Interviewer: A helical site on the FAM136A-like protein mixes greasy side chains with charged and polar ones. How does a minibinder cover the first kind while accommodating the second?

The target sequence is MSEQELGIKLQNMFKSIYEAADIKYIRPIKRDMFRCLNDCLDDKNTTKQVEKCSDVCGATVQKAMHIVQEEINGFQGRIDRCLMDCQDDVRNERDENKARLQFEGCANKCLNQFVPMVPEVTKSLCDRLDKIKKERNIR

The starting binder is MSFEELERKFNKIRKEAYELAKKSGGKIPPLKLLIMMYKAMPEVYALALFFGEEEVEKKLEQFKESVKEFLERRRR

Structure prediction before any mutation:
């Protein structure tokens, strides 16, 4: 598998995770924030009251952002260690073409380990987002 | 911006980066270039989920500049 094909496969793994979270979880959470902000702009509120009200509307979105970051960083960290091991395995190979082929083979084995884990990461992410959605009573 | 449109823009940056790396000596890109490419995409996806197209475009341009700078150091 070429380096370009490896990059595309890695990209597709992450794309599927984000797509699973989008409509069902992230959009309702964002919609709740905008509804909150809209309510803060009541004409009877002073400018200072609007500011104070608005400051709390983003809390659930921030929680969602942290959850997404944590899950993705954890998954990336595991992949990174595997790829770094591949680079270490070929660092003493003086033939550039042989080093490239060995790295690509090793990196492909790494990806085959992590592709089956994508459903598990996706489920963990969506379950955590569902929990904060329900805590906030977001539909 | 759809994830498909985002992918097309990102793939263009990836292709240009590998072409520049190939021209600078015909060597395969280092592991750092591969990691730069694959880690940037989740960051851009997160921006697309939580923010708007302006934030996504800004990040893509910053990433493109970072790649060019990395490859220029490699040529020296």
């Amino acid at each position: 598998m070429s380096e370009q094909e490896l990059g595309i496969k890695l990209q597709n793994m992450f794309k599927s995770i984000y797509e699973a979270a989008d409509i069902k979880y992230i959009r309702p959470i964002k919609r709740d924030m905008f509804r909150c902000l809209n309510d803060c702009l009541d004409d009877k509120n002073t400018t200072k009251q609007v500011e104070k009200c608005s400051d709390v509307c983003g809390a659930t979105v921030q929680k969602a952002m942290h959850i997404v970051q944590e899950e993705i960083n954890g998954f990336q960290g595991r992949i990174d260690r595997c790829l770094m091991d591949c680079q270490d395995d070929v660092r003493n190979e003086r033939d550039e073409n042989k080093a490239r082929l060995q790295f690509e083979g090793c990196a492909n084995k790494c990806l085959n380990q992590f592709v089956p884990m994508v459903p598990e990461v996706t489920k963990s992410l969506c379950d955590r987002l569902d929990k904060i959605k329900k805590e906030r009573n977001i539909r | 911006m759809s994830f498909e449109e985002l992918e097309r823009k990102f793939n263009k940056i990836r292709k240009e980066a590998y072409e520049l790396a190939k021209k600078s000596g015909g060597k395969i890109p280092p592991l750092k270039l591969l990691i730069m490419m694959y880690k940037a995409m989740p960051e851009v996806y997160a921006l697309a989920l939580f923010f708007g197209e302006e934030e996504v475009e800004k990040k893509l341009e910053q990433f493109k500049e970072s790649v060019k700078e990395f490859l220029e150091r490699r040529r020296r």

Designer: Its second helix lies along that mixed surface, with the first helix contributing from the side. Every structure and outcome here is a prediction, with no binding measurements behind it. Each trial changes the binder and is compared with the template, meaning the best design so far.

Interviewer: The first trial changes Lys15 to Arg and Lys39 to Asn. Binder Lys15 only grazes target Gln4, while Lys39 lies against target Gln76 and forms a salt bridge with Asp80. What happens?

Designer: The pair is predicted to bind more weakly, so the starting design remains the template. Arg15 finds no lasting partner, and Asn39 hydrogen-bonds to target Gln76. Losing the salt bridge may be the cost, though the changes cannot be separated.

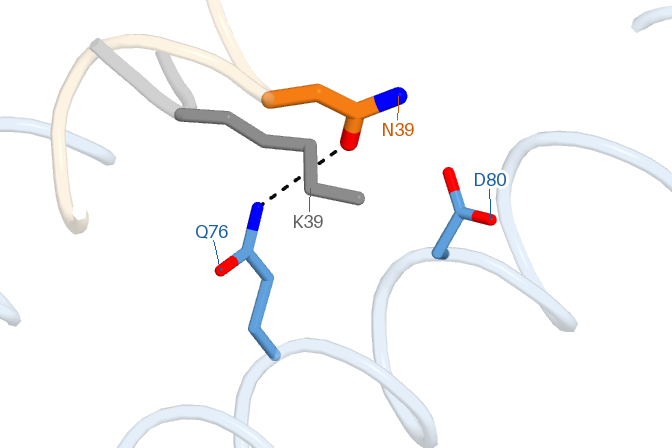
Lys39 to Asn near target Gln76 and Asp80, with the old side chain gray, the new one orange and target residues blue. Dashes in these pictures mark polar contacts in a single prediction; the discussion ignores those that don't recur across predictions.

Interviewer: What about Ala46 to Phe? The alanine touches target Tyr18.

Designer: This scores far above the template and replaces it. Phe46 keeps that contact and reaches target Met65 and Val68. The ring probably covers a hydrophobic surface that alanine's methyl group is too short to bury.

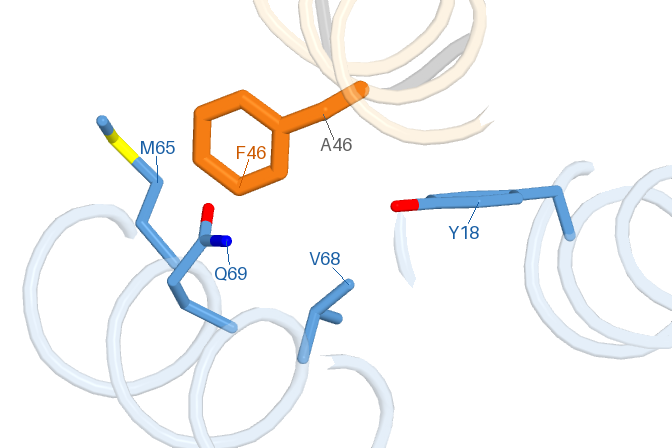
Ala46 to Phe among target Tyr18, Met65, Val68 and Gln69.

Interviewer: And Lys39 to Leu, at the salt bridge with target Asp80?

Designer: By the model it is less likely to bind, and Lys39 stays. Leucine rests against Asp80 and makes a backbone hydrogen bond to target Gln76. A hydrocarbon cannot compensate a carboxylate's charge, which plausibly explains the decline.

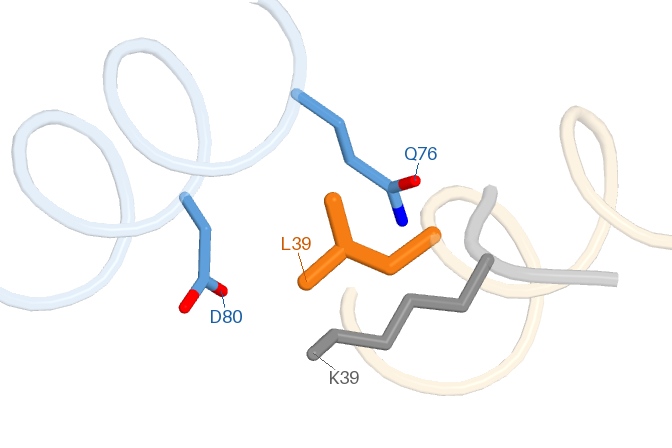
Lys39 to Leu beside target Gln76 and Asp80.

Interviewer: Next come Arg14 to Asp and Pro42 to Phe. The arginine lies along target Gln4, Gly7 and Ile8, hydrogen-bonding to the Gly7 backbone and to Gln11. The proline meets target Phe14 and Ile72, with a backbone hydrogen bond to Tyr18.

Designer: Together they score below the template, and neither is kept. Asp14 merely brushes target Gln4. Phe42 touches target Tyr18 and Ile72 but leaves Phe14. The shortened reach at 14 or the added bulk at 42 could be responsible.

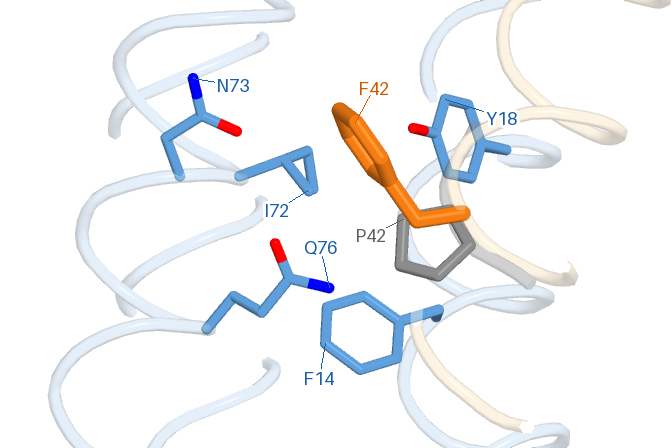
Pro42 to Phe near target Phe14, Tyr18, Ile72 and Gln76.

Interviewer: Suppose Tyr38 goes to His and Pro42 to Asn. The tyrosine contacts target Leu10, Phe14, Gln76 and Ile79, and hydrogen-bonds to Asp80 and the Gln76 backbone. The proline still sits by target Phe14 and Ile72.

Designer: That design is predicted to bind more tightly and becomes the template. His38 stays against target Leu10, Phe14 and Gln76. Asn42 preserves the proline's contacts and adds hydrogen bonds to target Tyr18 and Gln76. Satisfying these polar groups may help, but the credit belongs to the pair. The Lys39 salt bridge disappears here, so it does not seem indispensable.

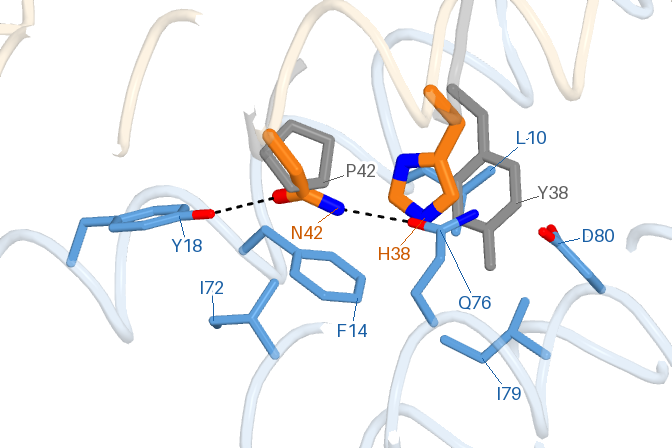
Tyr38 to His and Pro42 to Asn around target Leu10, Phe14, Tyr18, Ile72, Gln76 and Asp80.

Interviewer: How does Leu34 to Tyr fare? In this template the leucine touches target Glu3.

Designer: It scores below the template and is dropped. Tyr34 reaches target Leu6 and Phe103, but neighboring binder Ile35 loses contact with target Asp80. The larger ring may disturb how the helix sits.

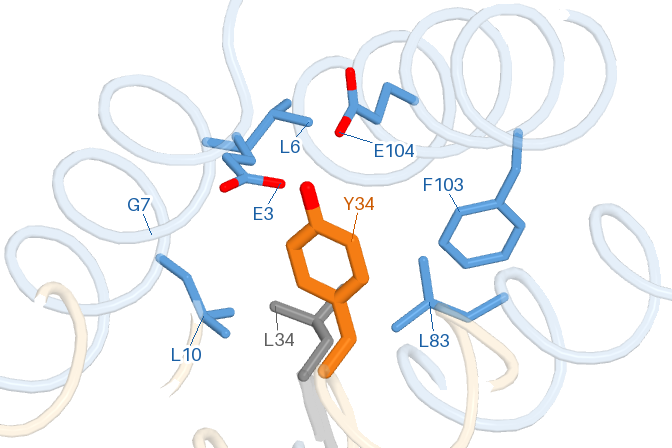
Leu34 to Tyr near target Glu3, Leu6 and Phe103.

Interviewer: In the binder's loop, take Ile28 to Pro with Pro30 to Ala. The isoleucine has no consistent partner, and the proline just skims target Glu3.

Designer: The prediction is essentially unchanged, so the template stands. Pro28 grazes target Glu96, and the Ala30 backbone hydrogen-bonds to Glu3, while binder Lys27 loses its salt bridge with Glu96. These peripheral exchanges may cancel or simply matter little.

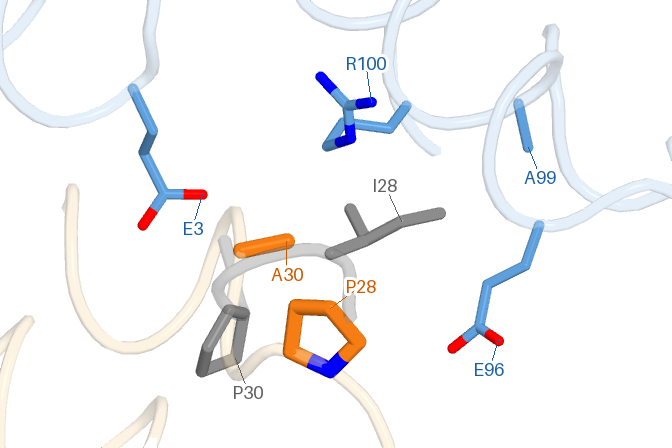
Ile28 to Pro and Pro30 to Ala near target Glu3, Glu96 and Arg100.

Interviewer: What of Glu7 to Pro and Arg14 to Lys? The glutamate forms a salt bridge with target Lys15. The arginine runs along target Gln4, Gly7 and Ile8 and hydrogen-bonds to Gln11.

Designer: The model makes binding less likely, and both are discarded. Pro7 touches target Lys15 without pairing with its charge, and Lys14 retains only the Gln11 bond. Proline also tends to disrupt helices, so either change could be at fault.

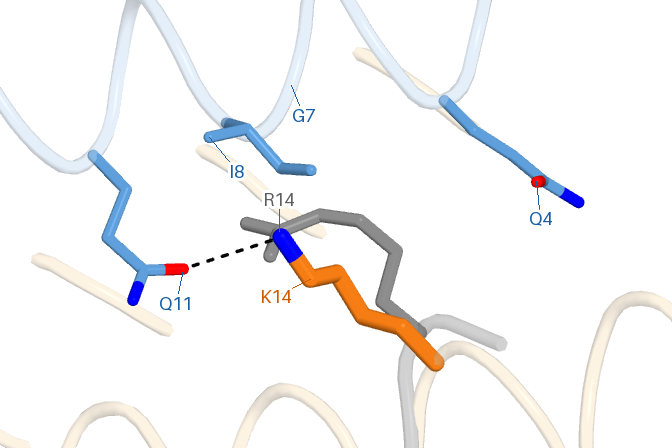
Arg14 to Lys beside target Gln4, Gly7, Ile8 and Gln11.

Interviewer: Then Phe10 to His, where the ring has only glancing contact with target Gln11?

Designer: Weaker binding is predicted, so Phe10 stays. Histidine makes the same faint contact, which leaves the result unexplained locally. Contacts slip elsewhere, and perhaps phenylalanine helps support the binder's own fold.

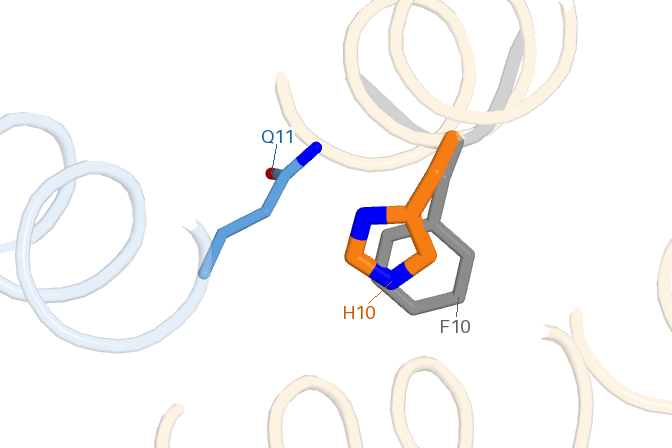
Phe10 to His next to target Gln11.

Interviewer: Consider Tyr45 to His. The tyrosine lies against target Gln11, Lys15 and Tyr18, with a hydrogen bond to Gln11.

Designer: It scores level with the template and is not adopted. His45 keeps only target Tyr18, but binder Glu7 and Asn11 pick up contacts with Gln11, possibly making up the difference.

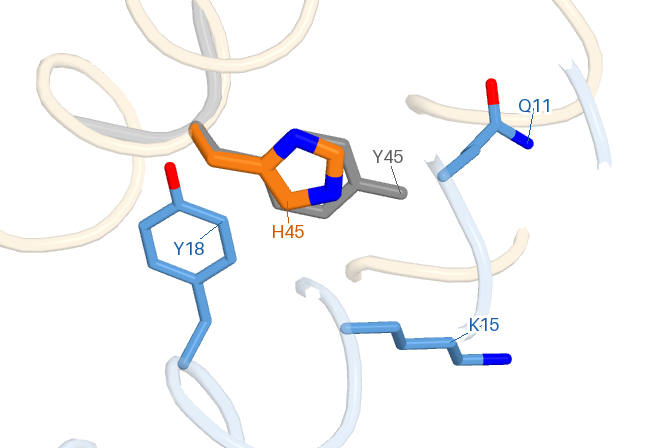
Tyr45 to His near target Gln11, Lys15 and Tyr18.

Interviewer: And Ile28 to Leu, at the loop position without a regular partner?

Designer: Predicted binding is about the same, and Ile28 remains. Leucine reaches target Arg100, but that contact at the rim apparently adds little.

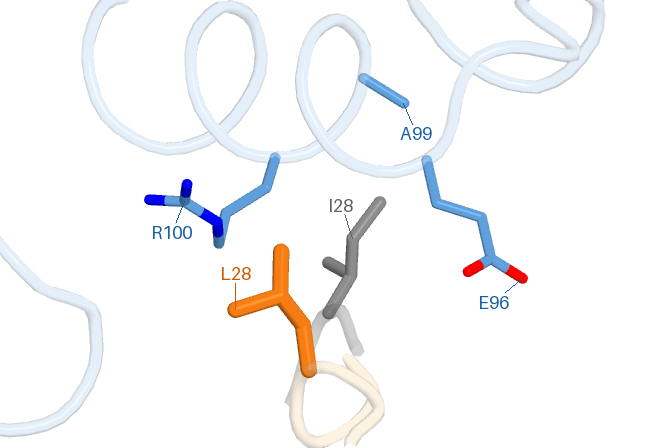
Ile28 to Leu near target Glu96, Ala99 and Arg100.

Interviewer: Now Glu4 goes to Asp and Leu31 to Ala. The glutamate hardly reaches target Lys15, while the leucine contacts target Leu83, Met84, Gln87 and Phe103.

Designer: This pair is more likely to bind, by the model, and becomes the template. Asp4 forms a salt bridge with target Lys15, despite lying near the negative Glu19. Ala31 still touches target Gln87 and Phe103 and gains a backbone hydrogen bond to Gln87. Binder Asn11 also hydrogen-bonds to target Gln11. Better charge pairing or a closer helix approach could explain the gain, but neither change is tested alone.

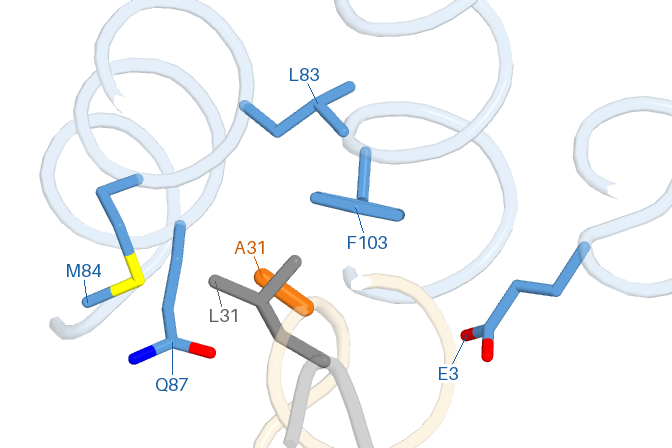
Leu31 to Ala among target Leu83, Met84, Gln87 and Phe103.

Interviewer: Binder Leu34 now contacts target Leu6, Leu83 and Phe103. What does Leu34 to Ile do?

Designer: The score hardly moves, so the template keeps leucine. Ile34 holds on to target Phe103 and trades the leucines for Glu3. An aliphatic side chain of this size seems adequate with either branching.

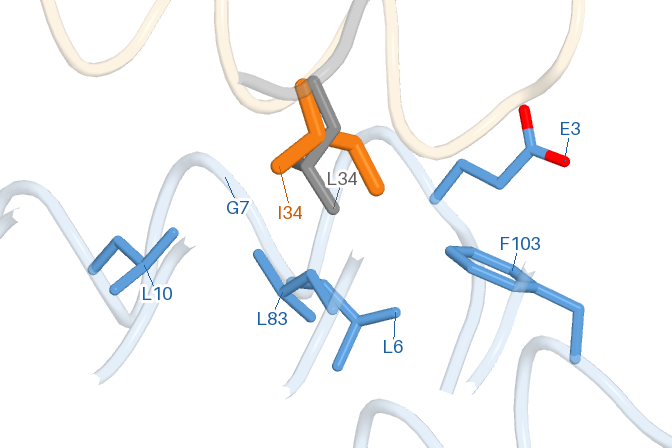
Leu34 to Ile near target Glu3, Leu6, Leu83 and Phe103.

Interviewer: What if that same Leu34 goes to Ala, and His38 to Ile? The histidine now meets target Leu10, Phe14, Gln76 and Ile79 and hydrogen-bonds to Asp80.

Designer: The combination is predicted to bind more weakly and is set aside. Ala34 scarcely reaches target Leu83. Ile38 keeps target Leu10, Phe14 and Gln76, but loses Ile79 and the Asp80 bond. Reduced hydrophobic cover and the missing polar partner are both plausible causes.

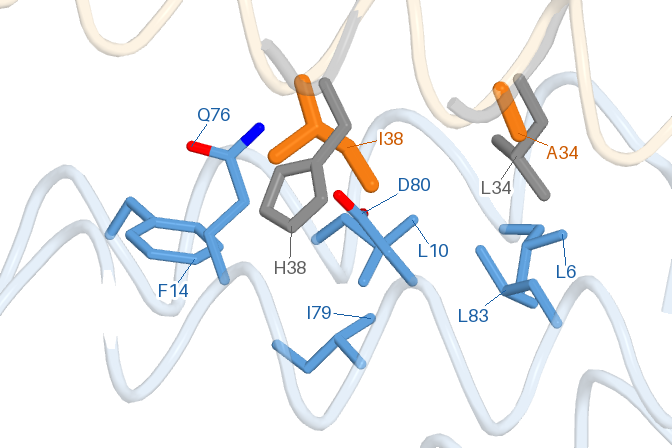
Leu34 to Ala and His38 to Ile near target Leu6, Leu10, Phe14, Asp80 and Leu83.

Interviewer: Take Phe50 to Glu with Phe51 to Met. Binder Phe50 covers target Ile26, Ala64, Met65 and Val68, and its backbone hydrogen-bonds to Lys30. Binder Phe51 touches target Met65.

Designer: They score below the template, which stays as it is. Glu50 retains only target Met65 and the backbone bond, and Met51 just brushes Lys30. Placing a charge on a greasy patch is probably costly, although the change at 51 may contribute.

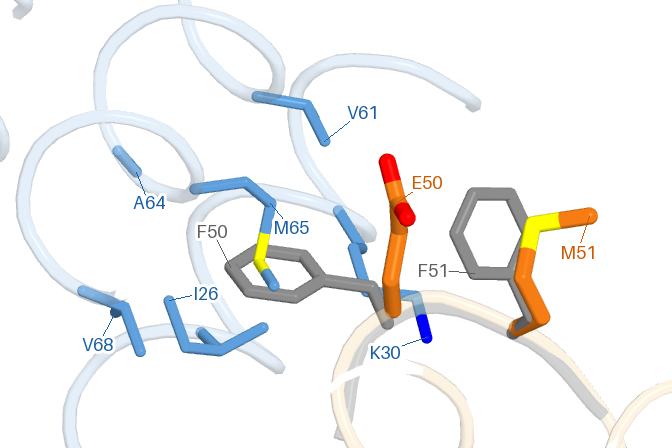
Phe50 to Glu and Phe51 to Met near target Ile26, Lys30, Ala64, Met65 and Val68.

Interviewer: How about the binder's own Tyr18 to Lys? It rests against target Glu3 and Gln4.

Designer: Binding becomes less likely in the model, so the tyrosine stays. Lysine keeps target Gln4 but forms no salt bridge with Glu3, and nearby binder Arg14 loses target Ile8. The broad ring may seat the first helix better than a flexible chain does.

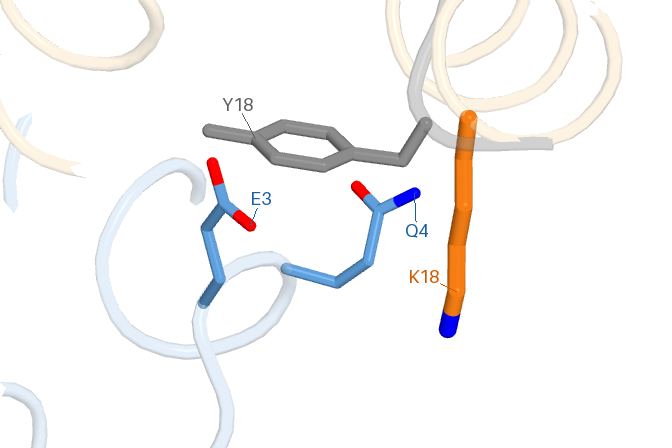
Binder Tyr18 to Lys beside target Glu3 and Gln4.

Interviewer: And Phe50 to Leu, on that patch of target Ile26, Ala64, Met65 and Val68?

Designer: It scores about even with the template, and Phe50 is retained. Leucine keeps target Ile26, Met65 and the backbone bond to Lys30. Taken with the glutamate trial, this suggests that hydrophobic character matters more here than aromaticity.

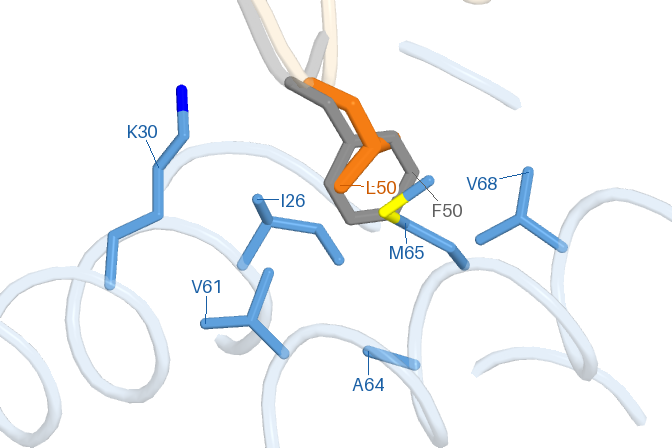
Phe50 to Leu among target Ile26, Lys30, Ala64, Met65 and Val68.

Interviewer: What about Leu49 to Tyr? The leucine touches target Asp22, Ile26 and Val68.

Designer: It is predicted to bind more weakly and is not carried forward. Tyr49 keeps those partners and adds hydrogen bonds involving target Tyr18 and Lys30. However, binder Asn11 and Tyr45 lose target Gln11, and Phe50 loses its backbone bond to Lys30. Accommodating the ring may shift the binder at its neighbors' expense.

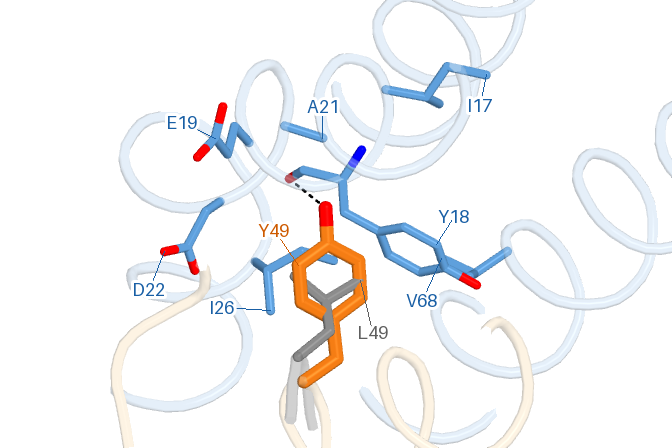
Leu49 to Tyr near target Tyr18, Asp22, Ile26 and Val68.

Interviewer: Which design comes out best overall?

Designer: The template carrying Glu4 to Asp, Leu31 to Ala, Tyr38 to His, Pro42 to Asn and Ala46 to Phe. It scores far above the start, and its predicted interface is confident.

Its sequence is MSFDELERKFNKIRKEAYELAKKSGGKIPPAKLLIMMHKAMNEVYFLALFFGEEEVEKKLEQFKESVKEFLERRRR

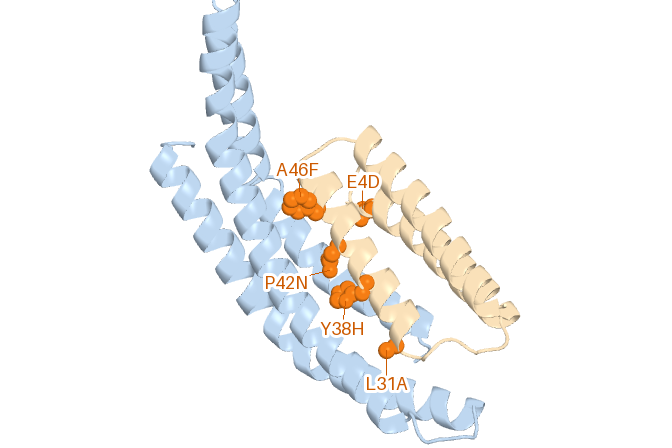
The final complex, with the target pale blue, the binder pale orange and side chains that differ from the start as orange spheres.

Interviewer: So what does this target want from a binder?

Designer: The predictions favor hydrophobic cover around target Met65 and Val68. Binder Phe46 gives the clearest single gain, supported by Leu49 and either Phe or Leu at 50. Toward target Phe103, they favor Leu or Ile at binder position 34.

Between those patches, they favor side chains that can both pack and hydrogen-bond: the binder's His38 and Asn42 together, facing target Phe14, Tyr18, Gln76 and Asp80. Binder Asp4, opposite target Lys15, is favored in combination with the small Ala31. The results also support keeping binder Phe10, Tyr18 and Lys39 and, less certainly, Glu7 and Arg14. Binder positions 28 and 45 tolerate the substitutions tried.

The predictions argue against tyrosine at 34 or 49 and leucine at 39. Paired changes also cast doubt on a negative charge at 50 and proline at 7. Extra bulk is favored where it appears to fill open hydrophobic space, and disfavored where neighboring residues lose their hold.